# Shaping a minibinder against a DUF5713 family protein

The target is a DUF5713 family protein from Bacillota, or possibly one domain of it: MDKIKLIITQVVHFLEEGKHSIEEVQQKLDEMTIAINELQNEFYQNDSEIETVARDSIGITVEEILQYFELDIDIEDALRKREW

The starting design is a 94-residue minibinder: MSVLERFREVSRRYRRRVPKEDKSKSLAIALINFFFTLEIEEAGDDEDAAERALEQAEEILEYVENADDGNYISFALEFFDSDDYADALERLAR

Predicted structure:
Amino acid sequence: MDKIKLIITQVVHFLEEGKHSIEEVQQKLDEMTIAINELQNEFYQNDSEIETVARDSIGITVEEILQYFELDIDIEDALRKREW
Amino acid sequence: MSVLERFREVSRRYRRRVPKEDKSKSLAIALINFFFTLEIEEAGDDEDAAERALEQAEEILEYVENADDGNYISFALEFFDSDDYADALERLAR
């Protein structure tokens, strides 16, 4: 779980550093999402899985990040690479 | 009701009570809710650990909700990177 916190925190830090194009933000969100996919696979291999509540919380958190930075990216596009 | 279900209700309560115009506070509350959802889920069957995490989350959420000023984003990020939870609360209370 600490790795997921770090992944989300890195996106917030990236966005805090300055203005980015929508393309740059989408690429960062794709990288974030792929990293979370890899962690989900680790949980699955250990007979564990991220519960539905944690998955919903990731979505809610990303949506709030987009609103805070005034990014006009739909949540479905933001997490388009998710496998969870 | 499980600890995780109780925290789910706590999370919804605090998110509703913050004006959407206060985006900084809204994001801080969302980050705190997310991180403590993960903490409670990691506790699993350890009810004492889950209960402690819920209590910590409520204390932090109350401080952030009632704060008149502050960079709530930096607080949320530093809180989860810090070993000194009590010091973070004291900074908010000053």
């Amino acid at each position: 779980m600490d790795k997921i916190k770090l992944i989300i925190t890195q996106v917030v830090h990236f966005l805090e550093e300055g203005k980015h194009s929508i393309e740059e933000v989408q690429q960062k969100l794709d990288e974030m999402t792929i990293a979370i996919n890899e962690l989900q696979n680790e949980f699955y291999q250990n007979d564990s899985e991220i519960e539905t509540v944690a998955r919903d919380s990731i979505g809610i958190t990303v949506e709030e990040i987009l609103q805070y930075f005034e990014l006009d990216i739909d949540i479905e596009d933001a997490l388009r690479k998710r496998e969870w | 009701m499980s600890v995780l279900e109780r925290f789910r209700e706590v999370s919804r309560r605090y998110r509703r009570r913050v004006p959407k115009e206060d985006k900084s506070k809204s994001l801080a509350i969302a980050l705190i809710n997310f991180f403590f959802t993960l903490e409670i889920e990691e506790a699993g069957d350890d009810e004492d650990a889950a209960e402690r995490a819920l209590e910590q989350a409520e204390e932090i959420l109350e401080y952030v909700e009632n704060a008149d000023d502050g960079n709530y984003i930096s607080f949320a990020l530093e809180f989860f990177d810090s070993d000194d939870y009590a010091d973070a609360l004291e900074r908010l209370a000053r």

The site is largely helical. Binder helix 2 lies across it, from target Tyr68 and Glu64, past Ile58 and Ile8, to Lys5 and Glu51. Binder helix 1 covers target Val53 and Ile60, while helix 4 reaches Thr9 and Tyr68. All structures and outcomes here are computed, so experiments could tell a different story.

Each variant is compared with the working design, the best so far.

## 1. L27P/E39K

Binder Leu27 rests against target Glu64, Ile65 and Tyr68, and binder Glu39 forms a salt bridge with target Lys5. The pair of mutations is predicted to be damaging, and no reliable binding pose emerges. Proline may disrupt helix 2, and the new lysine may repel Lys5.

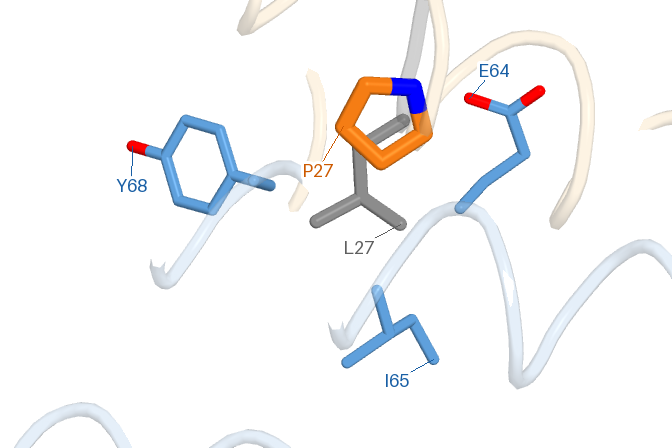
L27P beside target Glu64, Ile65 and Tyr68, with the old side chain gray, the new one orange and target residues blue. In every panel, a dashed line is a polar contact in that particular model; the discussion ignores those that don't recur across predictions.

## 2. K23A

Binder Lys23 leans on target Tyr68 and pairs with Glu70. Alanine is predicted to be tolerated. It still touches Tyr68, which suggests that the lost salt bridge adds little. Neutral variants like this are not carried forward.

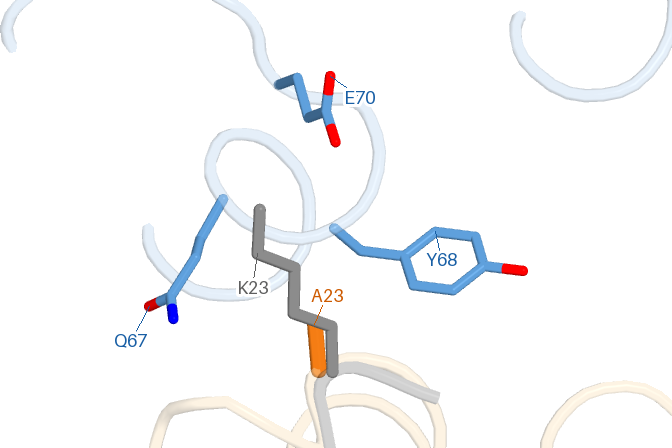
K23A with target Gln67, Tyr68 and Glu70.

## 3. F34L

Midway along helix 2, binder Phe34 contacts target Ile4, Ile8, Ser57 and Ile58. Leucine is predicted to be advantageous and enters the working design. It sits against target Ser57, Ile58 and Thr61, while binder Lys23 and Ser26 gain hydrogen bonds to target Gln67 and Glu64, respectively. A smaller hydrophobic side chain may let the helix settle more comfortably.

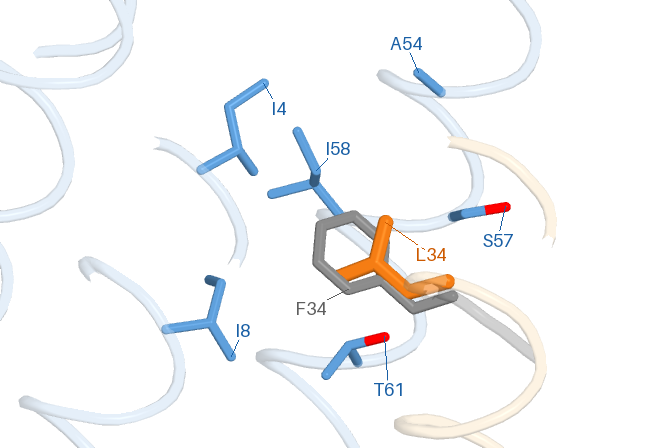
F34L among target Ile4, Ile8, Ser57, Ile58 and Thr61.

## 4. R15K/L27I

Binder Arg15, in helix 1, lies against target Ile60, and binder Leu27 against target Glu64, Ile65 and Tyr68. Together, the mutations are predicted to be damaging. Lys15 trades Ile60 for a salt bridge with Glu64. Ile27 keeps leucine's partners, but the hydrogen bonds just gained disappear. Either lysine's shorter reach or isoleucine's branching near the backbone could disturb the fit.

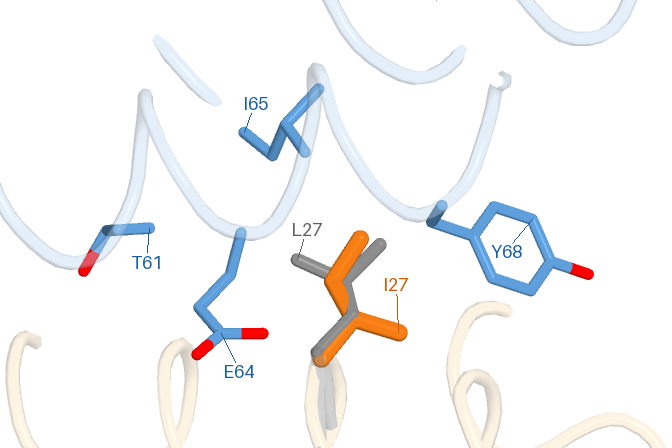
L27I with target Thr61, Glu64, Ile65 and Tyr68.

## 5. L4F/R8L

Binder Leu4 and Arg8, a turn apart in helix 1, both touch target Val53. Their replacement is predicted to be tolerated, without gain. Both new residues retain Val53 and Phe4 adds target Ile50, perhaps offset by contacts lost along binder helix 2.

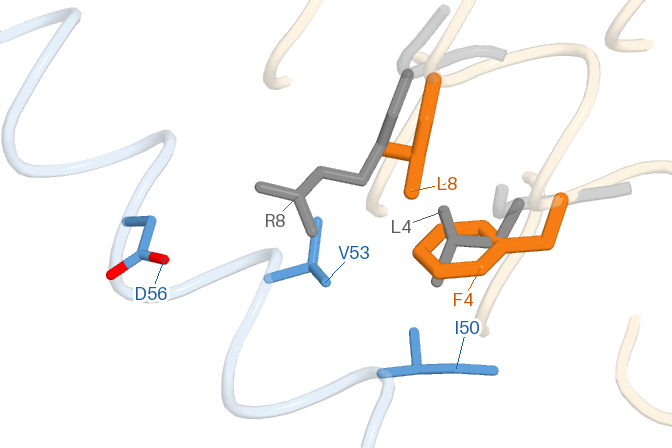
L4F/R8L near target Ile50, Val53 and Asp56.

## 6. K23A/S24N

Binder Lys23 hydrogen-bonds to target Gln67 and, like binder Ser24, touches target Tyr68. This variant is predicted to be neutral. Ala23 keeps only Tyr68, which Asn24 merely grazes. The Gln67 hydrogen bond appears dispensable.

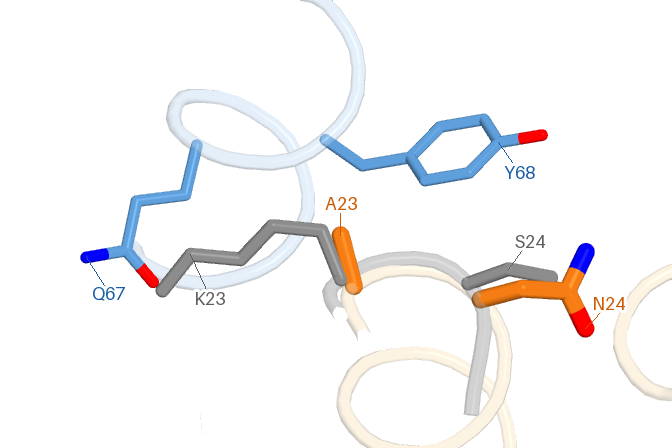
K23A/S24N beside target Gln67 and Tyr68.

## 7. R15I/K23W

Binder Arg15 covers target Ile60, while binder Lys23 meets target Gln67 and Tyr68. Changing both is predicted to be damaging. Ile15 makes no lasting contact, and Trp23 lies against Gln67 and Tyr68 without the hydrogen bond. Since position 23 accepts alanine, losing Arg15 is a plausible cause, although tryptophan's bulk could also matter.

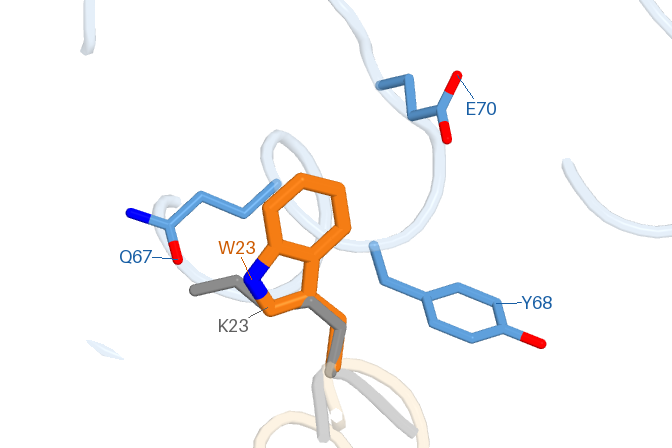
K23W with target Gln67, Tyr68 and Glu70.

## 8. K23E/L77M

Binder Lys23 engages target Gln67 and Tyr68, and binder Leu77, in helix 4, touches target Thr9 and Val12. The combination is predicted to be tolerated. Glu23 keeps Tyr68 but approaches the like-charged target Glu70, while Met77 adds target His13. The effects may be small, or may cancel.

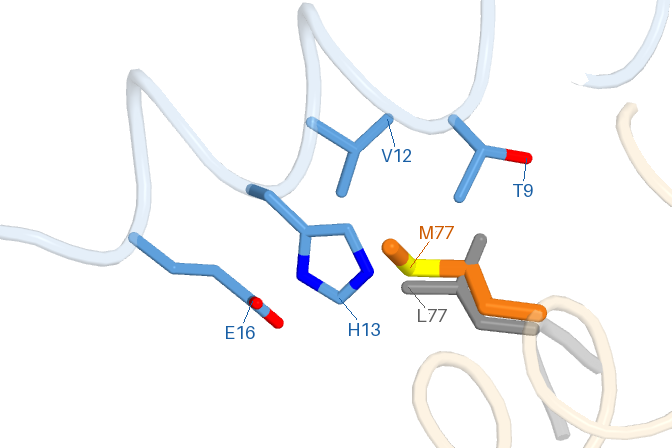
L77M near target Thr9, Val12, His13 and Glu16.

## 9. L27H/E39T

Binder Leu27 sits among target Glu64, Ile65 and Tyr68, and binder Glu39 pairs with target Lys5. These mutations are predicted to be severely damaging. The binder cannot be placed with confidence, so there are no contacts to interpret. Polar histidine may be a poor substitute for leucine beside Ile65.

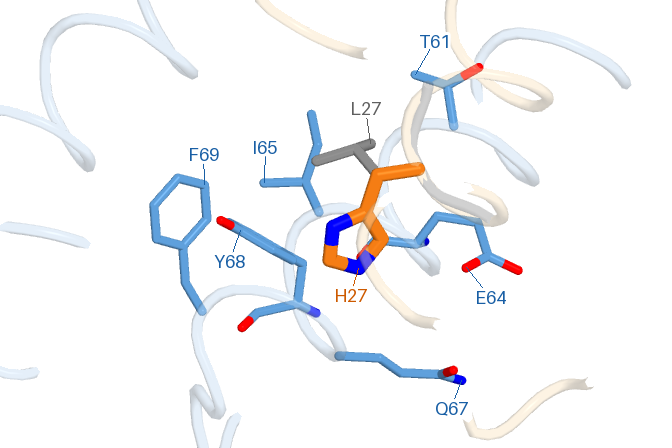
L27H, laid onto the working design's pose, near target Glu64, Ile65 and Tyr68.

## 10. F80M/D83S

Binder Phe80, in helix 4, only brushes target Lys5, and binder Asp83, in a loop, has no consistent partner. The pair is predicted to be strongly advantageous, and both mutations join the working design.

Met80 fits against target Lys5, Ile8 and Thr9, and Ser83 lightly touches Asp2 and Lys5. Flexible methionine probably reaches surface that the rigid ring misses, while serine removes a negative charge near Asp2. Neither can be credited alone. The gain comes even though binder Glu39 loses its salt bridge to Lys5.

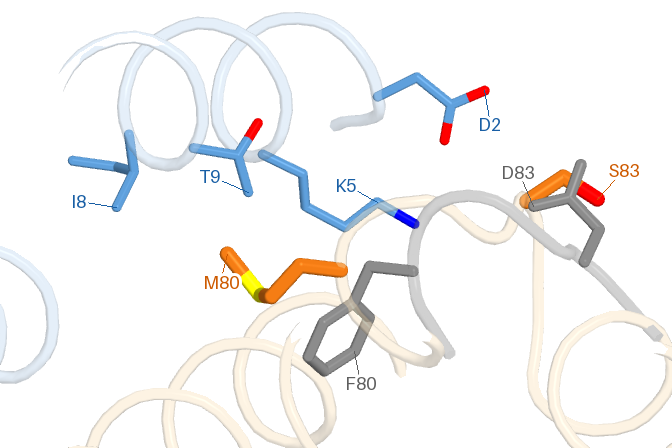
F80M/D83S with target Asp2, Lys5, Ile8 and Thr9.

## 11. L27G/F35A

Binder Leu27 contacts target Glu64, Ile65 and Tyr68, and binder Phe35, also in helix 2, lies against target Lys5. Trimming both is predicted to be highly damaging. Gly27 scarcely reaches Glu64, and Ala35 scarcely reaches Lys5. Lost hydrophobic packing is the likely cost, and glycine may also loosen the helix.

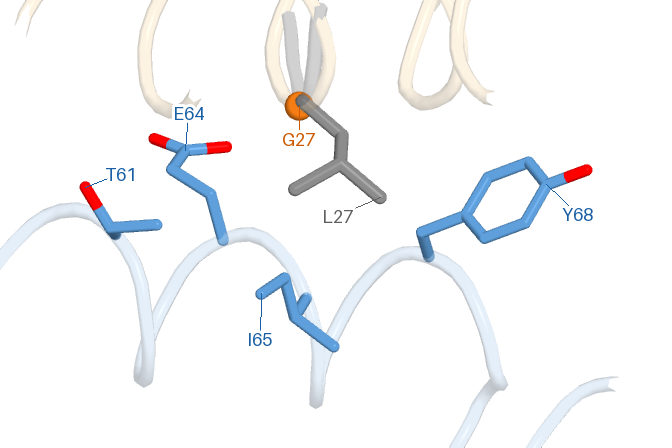
L27G beside target Thr61, Glu64, Ile65 and Tyr68.

## 12. N33S

Binder Asn33, in helix 2, makes only glancing contact with target Ser57. Serine is predicted to be neutral. Its contact is equally faint, suggesting a position that contributes little.

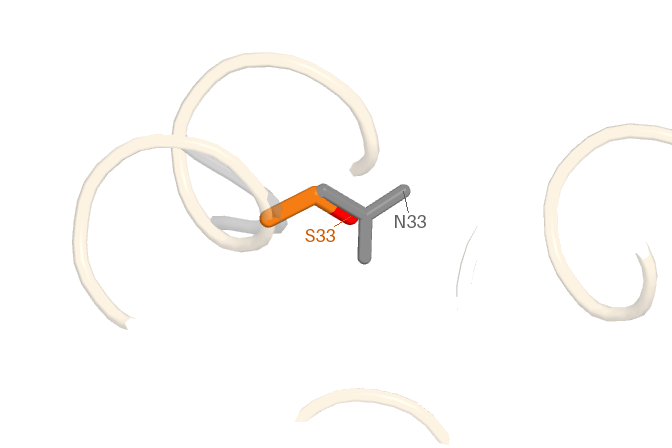
N33S, with no target residue close enough to draw.

## 13. L27Y/L31T

Binder Leu27 meets target Glu64, Ile65 and Tyr68, and a turn later binder Leu31 meets target Thr61. Replacing the two leucines is predicted to be very damaging, leaving no trustworthy pose. Tyrosine may be too large here, and threonine is both less hydrophobic and less suited to a helix than leucine.

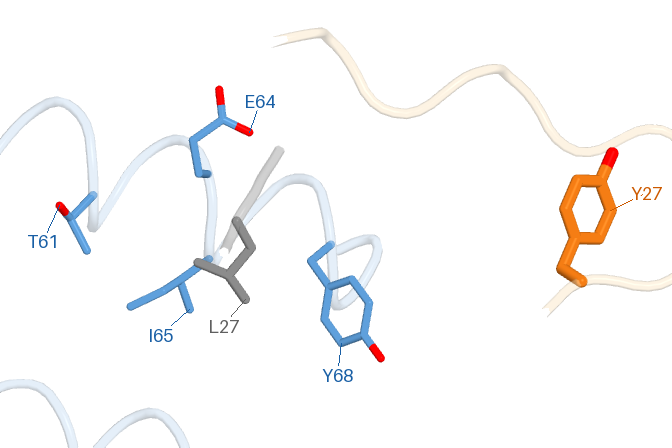
L27Y, laid onto the working design's pose, with target Thr61, Glu64, Ile65 and Tyr68.

## 14. L4V/I73L

Binder Leu4 now touches target Glu51 and Val53, while binder Ile73, in helix 4, touches target Tyr68. The variant is predicted to be tolerated. Val4 shifts to target Glu49 and Ile50, and Leu73 keeps Tyr68. Both positions seem to accept alternative hydrophobic side chains.

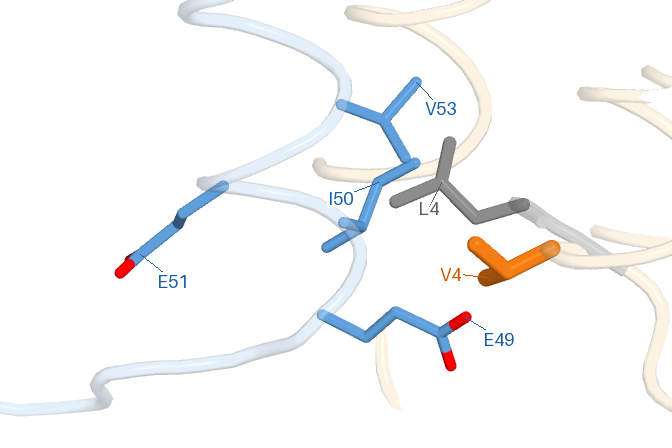
L4V near target Glu49, Ile50, Glu51 and Val53.

## 15. S26A/E41R

In helix 2, binder Ser26 hydrogen-bonds to target Glu64. Binder Glu41 touches target Met1 and bonds to the backbone of Glu51, close to that residue's negative charge. The mutations are predicted to be advantageous, and the working design takes both.

Arg41 forms a salt bridge with Glu51 and lies against target Ile50, while Ala26 hardly meets Glu64. Turning repulsion into attraction is a likely explanation, though alanine's preference for helices may contribute.

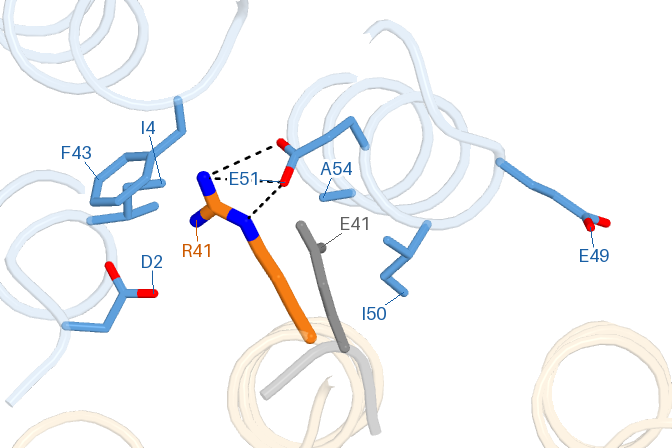
E41R among target Phe43, Glu49, Ile50, Glu51 and Ala54.

## 16. E5R

Binder Glu5, in helix 1, sits near the like-charged target Glu49. Reversing its charge is predicted to be neutral. Arg5 forms a salt bridge with Glu49, and binder Arg8 gains one with target Asp56. The contacts do not explain the lack of benefit, though water may compete for these charges.

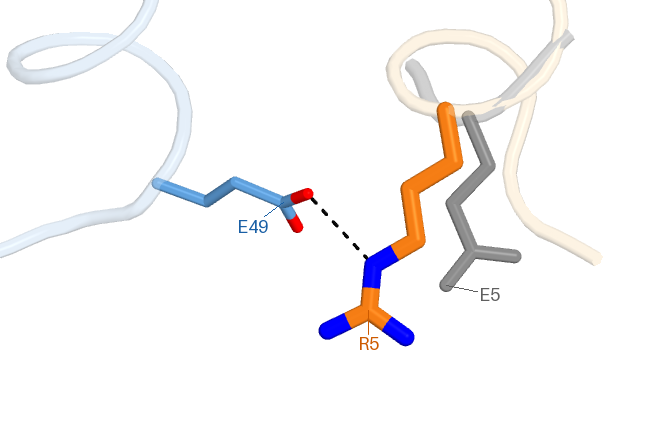
E5R beside target Glu49.

## 17. F35S

Binder Phe35 rests on target Lys5. Serine is predicted to be severely damaging. Ser35 hydrogen-bonds to Lys5 and binder Glu39 regains its salt bridge, but the backbones of binder Ser82 and Ser83 lose their bonds to that lysine. The ring probably covers the lysine's hydrocarbon stem and positions its tip, which neither serine nor alanine could do.

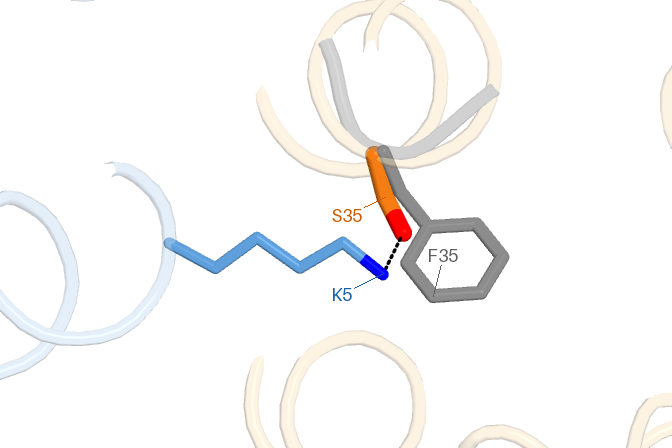
F35S beside target Lys5.

## The resulting design

The best design is variant 15, which carries S26A/F34L/E41R/F80M/D83S. Its interface is confidently modelled, and it is predicted to be far better than the start.

Its sequence is: MSVLERFREVSRRYRRRVPKEDKSKALAIALINLFFTLEIREAGDDEDAAERALEQAEEILEYVENADDGNYISFALEFMDSSDYADALERLAR

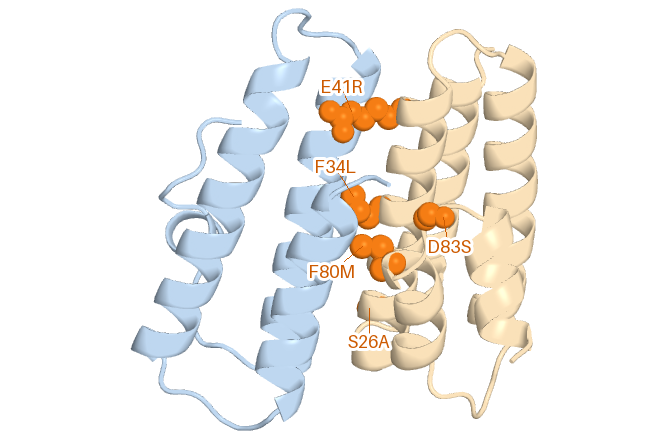
The final complex, with the target pale blue, the binder pale orange and side chains that differ from the start as orange spheres.

## What this target wants from a binder

The predictions favor a hydrophobic face on binder helix 2. Position 34 prefers leucine to phenylalanine against target Ser57, Ile58 and Thr61, and position 35 strongly prefers phenylalanine to serine over target Lys5. Leucine also looks best at position 27, against target Glu64, Ile65 and Tyr68, as does arginine at 15, over target Ile60. Those two readings are less certain, because every replacement comes with a second mutation.

Around this core, the predictions favor binder Met80 with Ser83 near target Lys5, and binder Arg41 facing target Glu51, introduced together with Ala26. Binder positions 4, 5, 8, 33, 73 and 77 accept the replacements tried, and position 23 can do without its lysine.

They argue against small side chains at binder position 35, and against proline, glycine, rings or even isoleucine at 27. Added salt bridges and hydrogen bonds bring no dependable predicted gain, and are best not bought at the cost of close nonpolar packing.